User: I have two chains in front of me.
Target: MENLIRLAFEAHSIELNRHRHYEITVGRDLFDDWTVAIRYGRVGAGGQAQRWAAKQTADVKRLVSERLRRRLTAKKRIGCPYRLVMLDSAPGLDAAAWLPRELMARFF
Starting binder: MKYLVINYEELKEIAKNAKVKKVDKEDNSAMVFLEDKDGKNYLHIAADKELIEEVSKEYLGRVQ

Backbone model:
């Protein structure tokens, strides 16, 4: 299994004592399938994890976009928005080409 | 390679002593990739139309 790109988002509100993280990791498994792993929960805790596999990058990008769209409602639901805090990419990978640019702009 | 995402105020400060690795400009966003003297990497993403033009104008010519 090889991690190719990792995106980390955080949502914080001191007033509401909310400190959440949401991390998306895209990679390849040993059978050359694309993998998406999502970890989320309270910052500093173990949280929850989910995994998917897909044959095509289009399916991966669609899943990532769907999950990020869900995060855009955070301000209304939990009182604070998620913001992108870290991007990690494999050497030689063009991270700019991999991002869903339209959606990413809404997390700044 | 791990990039710490930074805001515009942080970009201005860090860029005083950092190498601009890449500026990737599109219609609705611009990304500025930086490396400081210690080898740490930073990313600024501009999504406001005026800021997109400003960071592109300021940093594109500094790309190494």
């Amino acid at each position: 299994m090889e991690n190719l790109i990792r995106l980390a988002f955080e949502a914080h509100s001191i007033e509401l004592n909310r400190h959440r993280h949401y991390e998306i990791t895209v990679g390849r498994d040993l059978f050359d399938d694309w993998t998406v792993a999502i970890r989320y929960g309270r910052v500093g805790a173990g949280g929850q994890a989910q995994r998917w596999a897909a044959k095509q990058t289009a399916d991966v990008k669609r899943l990532v976009s769907e999950r990020l769209r869900r995060r855009l409602t955070a301000k209304k639901r939990i009182g604070c928005p998620y913001r992108l805090v870290m991007l990690d990419s494999a050497p030689g990978l063009d991270a700019a080409a991999w991002l869903p640019r339209e959606l990413m702009a809404r997390f700044f | 390679m791990k990039y710490l995402v930074i805001n515009y105020e942080e970009l201005k400060e860090i860029a005083k002593n950092a190498k601009v690795k890449k500026v990737d400009k599109e219609d609705n966003s611009a990304m500025v990739f930086l490396e400081d003297k210690d080898g740490k990497n930073y990313l600024h993403i501009a999504a406001d139309k005026e800021l997109i033009e400003e960071v592109s104008k300021e940093y594109l010519g500094r790309v190494q």
What is the target, and where does the binder sit on it?

Expert: The target is a WGR domain protein from Planctomycetia, and the binder is a 64-residue minibinder. Everything here is computed, not measured: a structure prediction model supplies the poses, and each mutation is judged by how favorably the model rates the interface. Whether any version really binds is unknown.

The site has two parts. One is a target strand, L84 to S89, with R6 on a strand nearby. The other is a mostly greasy surface made by A96, L99, M104, A105 and F108, with the charged residues D94 and R101 beside it. In the starting design, binder strand 1 pairs with the target strand: M1, Y3 and V5 make backbone hydrogen bonds with S89, L87 and V85. Binder strands 2, 3 and 4 face the second part.

User: Start with S29F. Residue 29 is on binder strand 3. How does the mutation fare?

Expert: S29F comes out ahead in the prediction and joins the working design. The binder's S29 hydrogen-bonds to the target's R101 through both its backbone and its side chain. F29 gives that up and rests against the target's A96, R101 and M104 instead. There is a price nearby, as binder D24 loses its salt bridge with R101. A likely reason for the net gain is that a large aromatic ring suits the greasy surface around M104 better than a small polar group does.

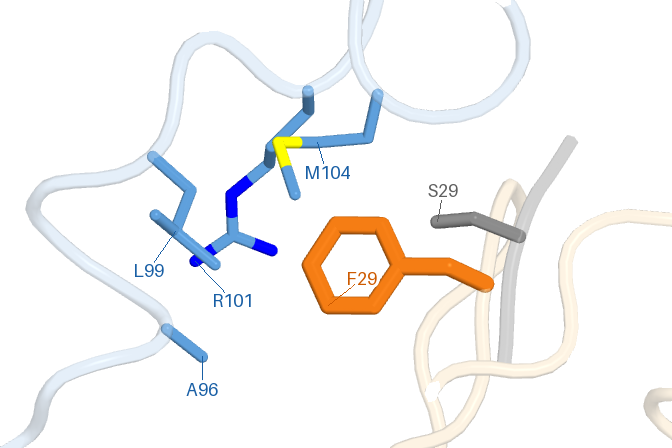
Binder mutation S29F, with the old side chain in gray, the new one in orange and target residues A96, L99, R101 and M104 in blue. The close-ups each come from a single predicted structure, whose polar contacts are dashed; the discussion ignores those that don't recur across predictions.

User: Next is K22R, on binder strand 2. Both side chains are positive, so does it matter?

Expert: It does here: K22R is predicted to bind worse, and the working design keeps K22. That lysine has only a slight contact with the target's acidic D94, and R22 has no lasting contact with the target at all. Both residues carry the charge that should attract D94, so the setback probably reflects how the longer arginine is placed, not its charge.

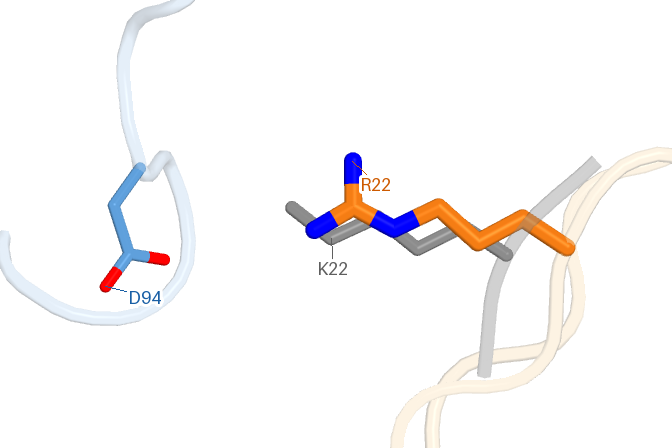
Binder mutation K22R beside target residue D94.

User: What about L43M, on binder strand 4?

Expert: The predicted effect is negative, so L43 stays. Leucine and methionine both pack against the target's L87, and the direct contact survives. What disappears is elsewhere: binder F29 no longer touches the target's A96 and M104. Methionine is greasy too, but more flexible, which may make it a less steady neighbor at this spot.

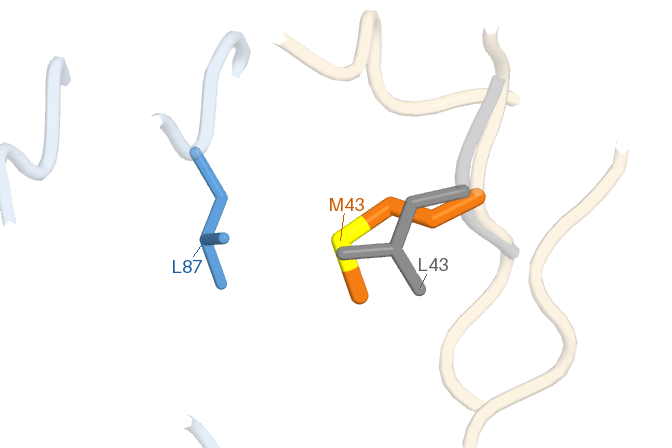
Binder mutation L43M beside target residue L87.

User: And V32L, on binder strand 3?

Expert: V32L is predicted to make essentially no difference, and the working design is left as it was. Neither V32 nor L32 has a lasting contact with the target. Swapping one greasy side chain for a slightly larger one away from the interface plausibly changes little.

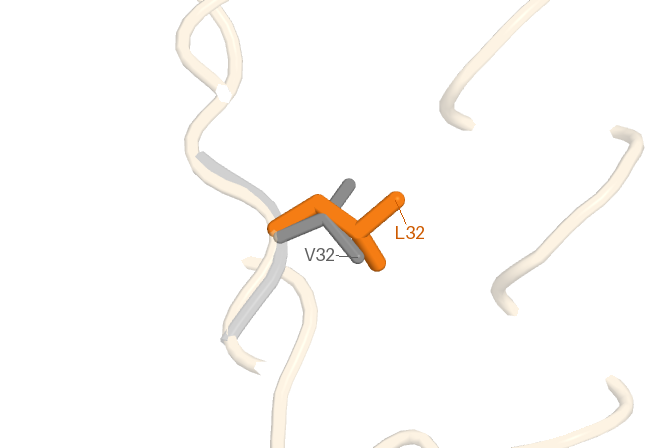
Binder mutation V32L, with no target residue close enough to be drawn.

User: Back to position 43, this time with L43Y. Could a ring do more against L87?

Expert: No, L43Y comes out far behind in the prediction and is dropped. L43 packs on the target's L87, but with Y43 the model no longer settles on a trustworthy placement of the binder, so there are no contacts to compare. Tyrosine is bulkier than leucine and carries a polar hydroxyl, either of which could suit this greasy spot poorly.

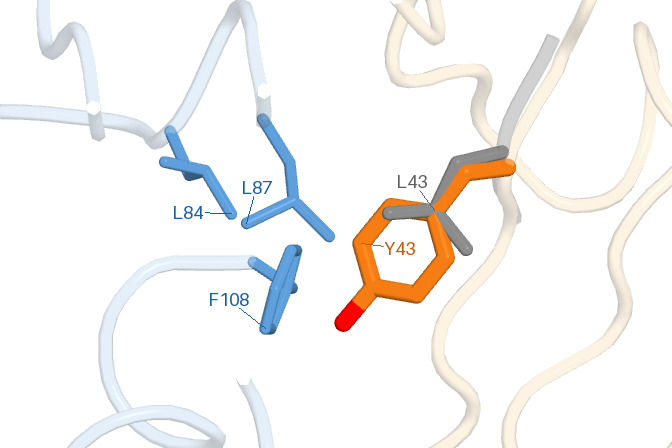
Binder mutation L43Y, drawn with target residues L84, L87 and F108.

User: K2M changes binder strand 1. What happens when that lysine becomes methionine?

Expert: K2M is predicted to bind much worse, so K2 remains. The lysine lies against the target's M86 and D88, and its backbone hydrogen-bonds to D88. With M2, the predicted pose becomes unreliable. Methionine can replace lysine's length but not its positive charge, which probably suits the acidic D88.

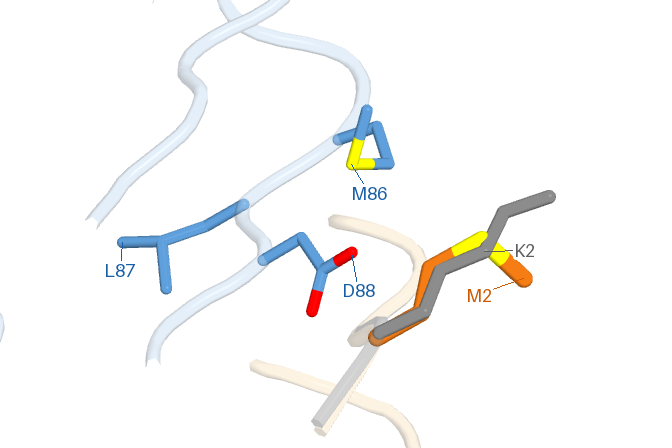
Binder mutation K2M, drawn with target residues M86, L87 and D88.

User: I45T puts a smaller, more polar residue on binder strand 4. How does that turn out?

Expert: The predicted effect is strongly positive, and I45T is carried forward with S29F. Both I45 and T45 touch the target's F108. The larger change is around them: binder F29 and M31 now also pack on F108, and binder L4 reaches the target's M86. A few contacts are lost in exchange, including F29 with A96 and M31 with L99. One inference is that the smaller threonine leaves room for its neighbors to gather around the F108 ring.

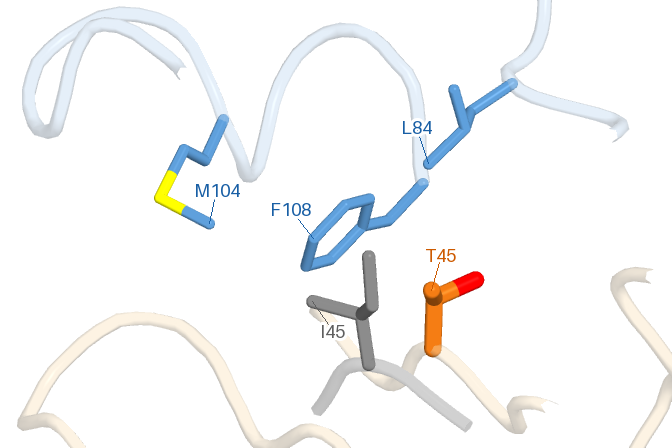
Binder mutation I45T beside target residues L84, M104 and F108.

User: M1H alters the first residue of the binder. Does histidine work there?

Expert: M1H falls far behind in the prediction, and M1 is retained. M1 makes backbone hydrogen bonds to the target's D88 and S89, and no dependable pose is found with H1. Since those bonds come from the backbone, which histidine also has, the listed contacts don't explain the size of the drop. Histidine is more polar than methionine, but linking that to the result would be a guess.

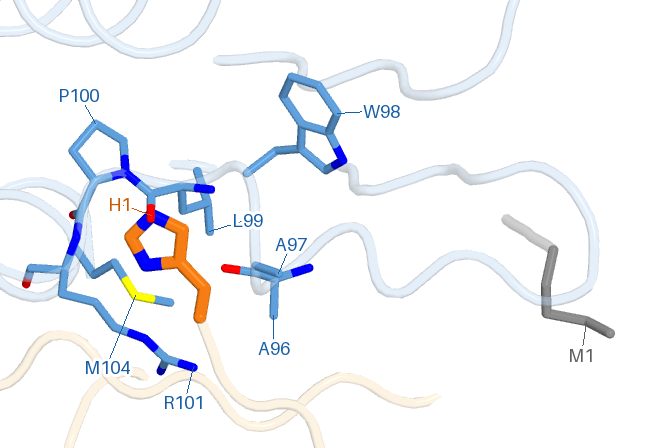
Binder mutation M1H laid onto the earlier design's pose, with target residues A96 through M104 nearby.

User: Now K22R again, on a working design that carries S29F/I45T. Is the answer the same?

Expert: It is not: this time K22R comes out ahead in the prediction, and R22 enters the working design. In this background K22 already forms a salt bridge with the target's D94, and R22 forms one too. The contacts therefore show why arginine is acceptable, but not why it is better. Set beside the earlier round, the result suggests that this swap depends on the surrounding interface, since the same arginine had no lasting contact before I45T.

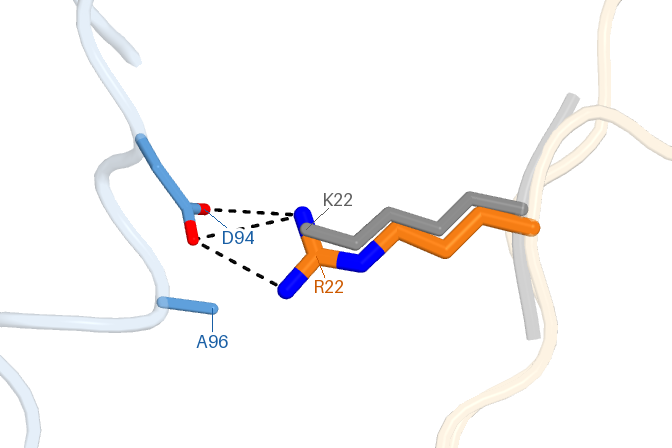
Binder mutation K22R beside target residues D94 and A96.

User: K2I returns to position 2, with a branched greasy side chain. Any better than methionine?

Expert: K2I is also predicted to bind far worse, and K2 stays. The lysine packs on the target's M86 and D88 and hydrogen-bonds to D88 through its backbone, although it also sits near R6, which has the same charge. With I2 the model again gives no pose worth trusting. Isoleucine and methionine both lack the positive charge, so the loss of attraction to D88 is a reasonable explanation for both results.

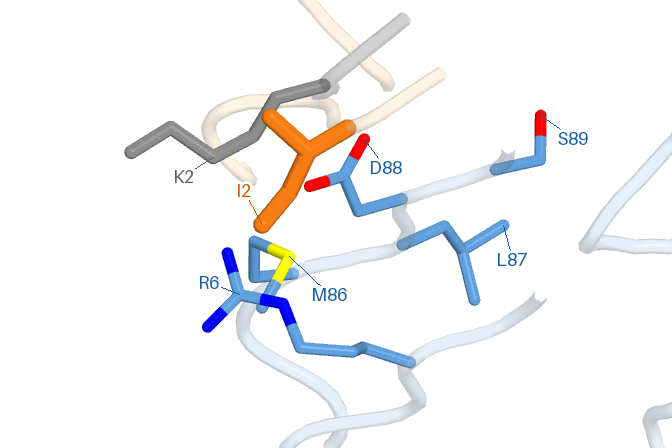
Binder mutation K2I laid onto the earlier design's pose, with target residues R6, M86, L87, D88 and S89.

User: A47L is in a binder loop. Does a bigger greasy residue gain more surface?

Expert: It gains a contact, yet A47L comes out far behind in the prediction and is left out. A47 packs on the target's F108, while L47 packs on both A105 and F108. Meanwhile, binder M31 loses its contact with the target's A96. Leucine is much larger than alanine, so crowding is a plausible cause: an extra contact may not repay a disturbed fit.

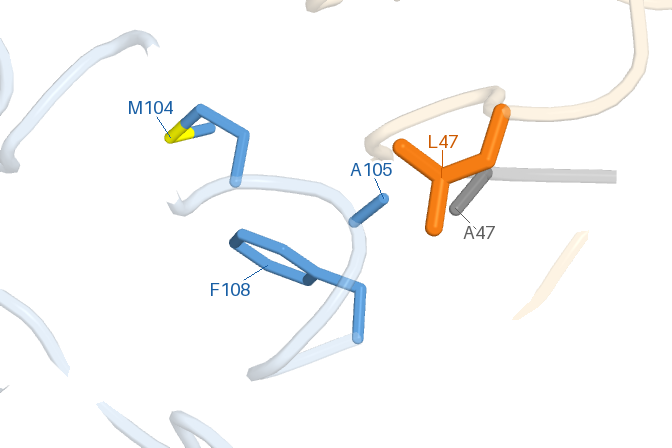
Binder mutation A47L beside target residues M104, A105 and F108.

User: And one position earlier, A46L, at the end of binder strand 4?

Expert: A46L leaves the prediction about where it was, so the working design doesn't change. Both A46 and L46 only graze the target's F108. The backbone hydrogen bond from binder M1 to the target's D88 drops out, without a clear effect on the outcome. A greasy side chain of either size seems tolerable at this edge.

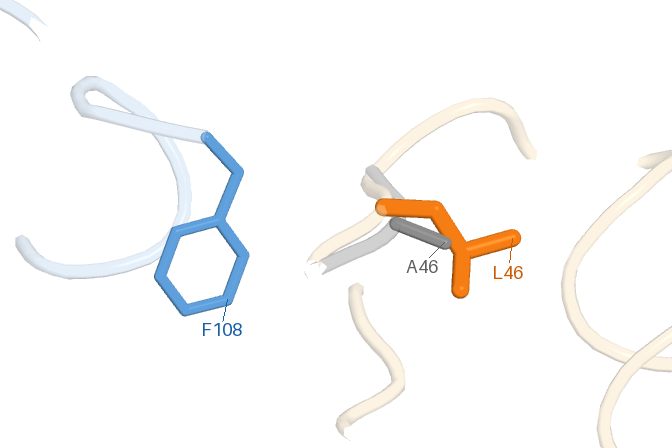
Binder mutation A46L near target residue F108.

User: R22W trades the charged residue on strand 2 for a large aromatic one. What is the result?

Expert: The predicted effect is strongly negative, and R22 is kept. R22 holds a salt bridge with the target's D94, whereas W22 has no lasting contact with the target. Binder D24 regains a salt bridge with R101, but F29 lets go of M104. Tryptophan has no positive charge to offer D94, which probably accounts for at least part of the loss.

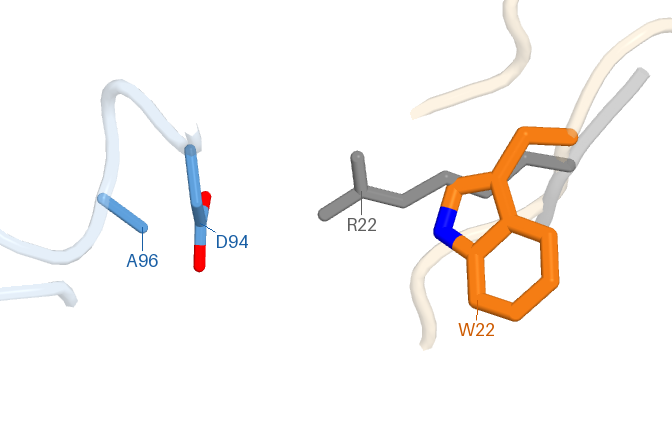
Binder mutation R22W beside target residues D94 and A96.

User: E26K reverses a charge on the same strand. How does the model take it?

Expert: Badly: E26K is predicted to bind far worse, and E26 stays in place. The glutamate forms a salt bridge with the target's R101. K26 has no lasting contact, and binder F29 and M31 both lose their hold on the target's M104. Two positive charges repel, so lysine is a poor partner for R101.

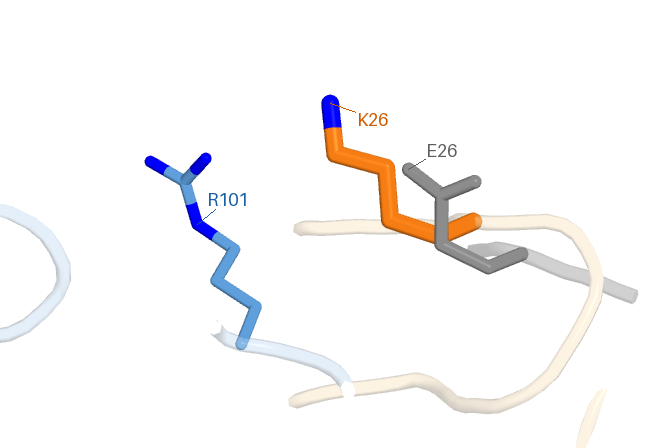
Binder mutation E26K beside target residue R101.

User: F29S restores the original serine, now in the newer background. Does the phenylalanine still earn its place?

Expert: On this prediction, yes: F29S comes out behind, and F29 stays. The ring packs on the target's M104, A105 and F108. S29 hydrogen-bonds to R101 and still touches F108, and binder D24, E26 and M31 all pick up contacts with R101. Those polar gains don't make up the difference, which agrees with the first round: greasy bulk appears to be worth more here than a small polar group.

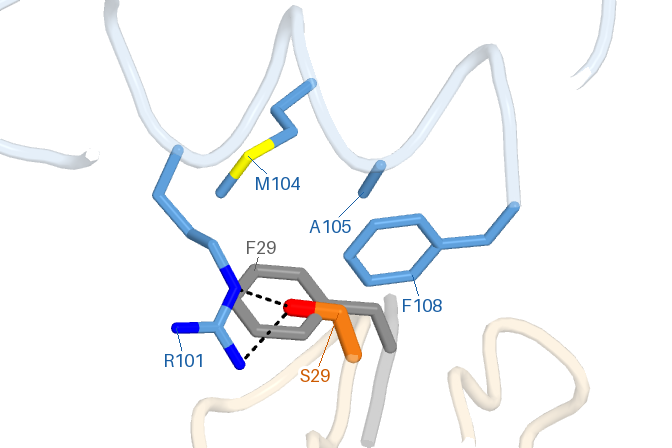
Binder mutation F29S beside target residues R101, M104, A105 and F108.

User: What about A46S? It's nearly the same size as alanine.

Expert: Even so, A46S falls far behind in the prediction and is not adopted. A46 and S46 both just brush the target's F108. Binder A47 gains a contact with A105, and M31 loses one with A96. These small shifts don't explain so large a drop. Serine is polar where alanine and leucine are not, so polarity may be the problem, but that is tentative.

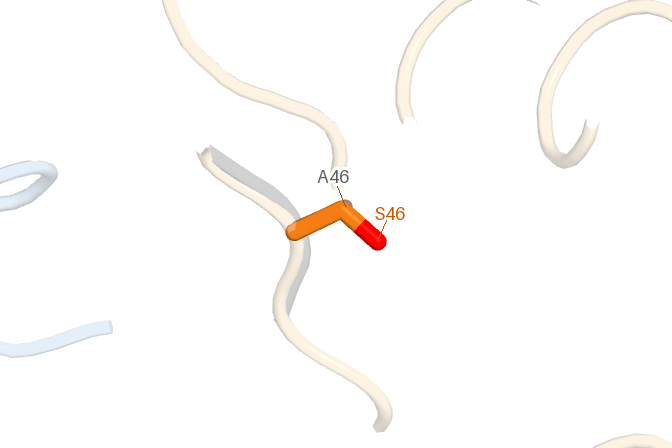
Binder mutation A46S, with no target residue close enough to be drawn.

User: E26D keeps the negative charge on strand 2. Is charge alone enough for R101?

Expert: Apparently not, because E26D is predicted to bind much worse, and E26 remains. Glutamate's salt bridge with the target's R101 shrinks to a marginal contact with D26, and binder M31 loses A96. Aspartate is one carbon shorter, so it probably has the right charge but too little reach.

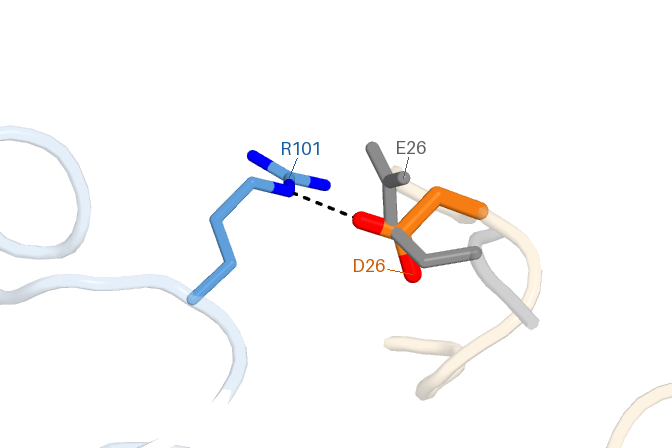
Binder mutation E26D beside target residue R101.

User: F29Y adds only a hydroxyl to the ring. Does that matter?

Expert: In the prediction it matters a great deal: F29Y comes out far behind, and F29 is retained. F29 packs on the target's M104, A105 and F108. Y29 keeps A105 and F108 but exchanges M104 for R101, while binder M31 loses A96. The added hydroxyl is polar and may sit poorly on a greasy surface, though the modest contact changes don't fully explain the size of the drop.

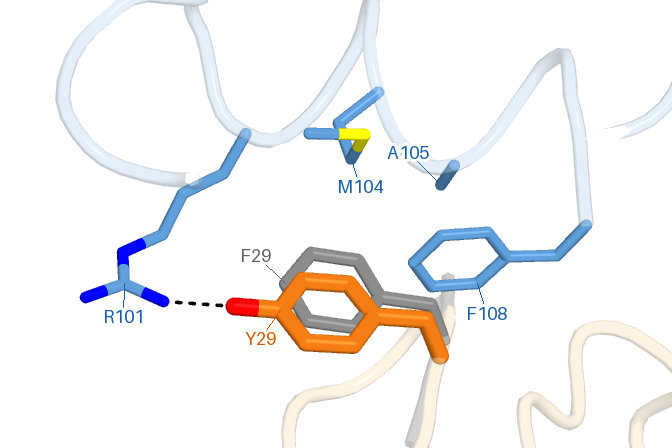
Binder mutation F29Y beside target residues R101, M104, A105 and F108.

User: And T45M, a long greasy side chain at position 45?

Expert: T45M is predicted to bind far worse, so T45 stays. T45 packs on the target's F108, and M45 reaches both M104 and F108. Around it, however, binder E26 loses its salt bridge with R101, M31 loses F108, and R22 ends up near the like-charged R101. As with the original isoleucine, a larger residue here seems to cost its neighbors more than it gains itself.

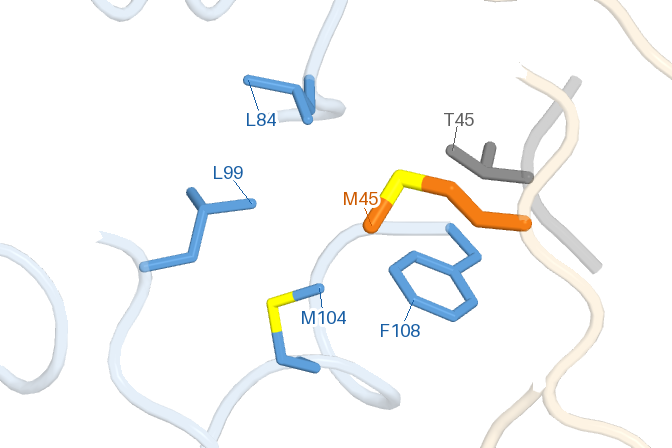
Binder mutation T45M beside target residues L84, L99, M104 and F108.

User: Where does that leave the working design?

Expert: The best design overall is S29F/K22R/I45T, predicted to bind far better than the starting binder, with a confidently modelled interface.
Final binder: MKYLVINYEELKEIAKNAKVKRVDKEDNFAMVFLEDKDGKNYLHTAADKELIEEVSKEYLGRVQ

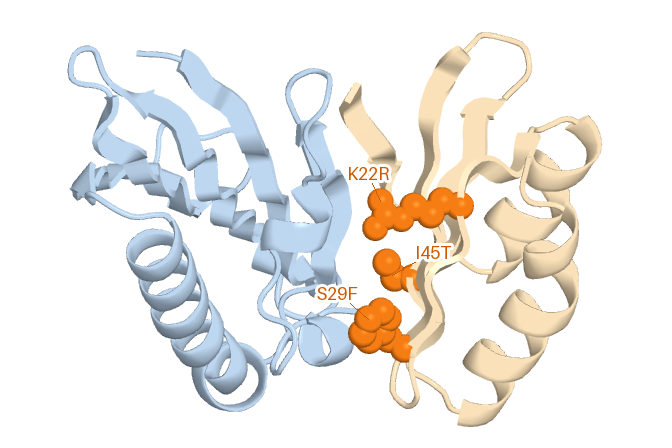
The whole final complex, with the target in pale blue, the binder in pale orange and the side chains of S29F, K22R and I45T as orange spheres.

User: So what does this target want from a binder?

Expert: The predictions favor a binder that treats the two parts of the site differently. Along the target strand from L84 to S89, they favor an edge strand whose backbone pairs with it, as binder M1, Y3 and V5 do. Position 2 should stay lysine, beside D88, since both greasy replacements fail. M1 is also best kept, though the reason is unclear.

Next to the greasy surface, charges need matching partners. Position 22 calls for a positive side chain facing D94; arginine is favored over lysine only in the later background. Position 26 calls for glutamate facing R101, with both its negative charge and its length.

Around M104, A105 and F108, position 29 favors phenylalanine: serine gives up greasy contact, and tyrosine adds a polar group. Position 45 favors the modest threonine over isoleucine or methionine, seemingly because it lets F29 and M31 share F108. Leucine suits position 43, against L87, better than methionine or tyrosine. Alanine is the safe choice at 47, where leucine fails, and at 46, where leucine is neutral and serine is not. Position 32 makes no lasting contact, and the one change tried there has no clear effect.

What to avoid, then, is losing or reversing a paired charge, putting polar groups on the greasy surface, and adding bulk just because it touches more of the target. M45 and L47 each gain a contact and are still predicted to bind far worse.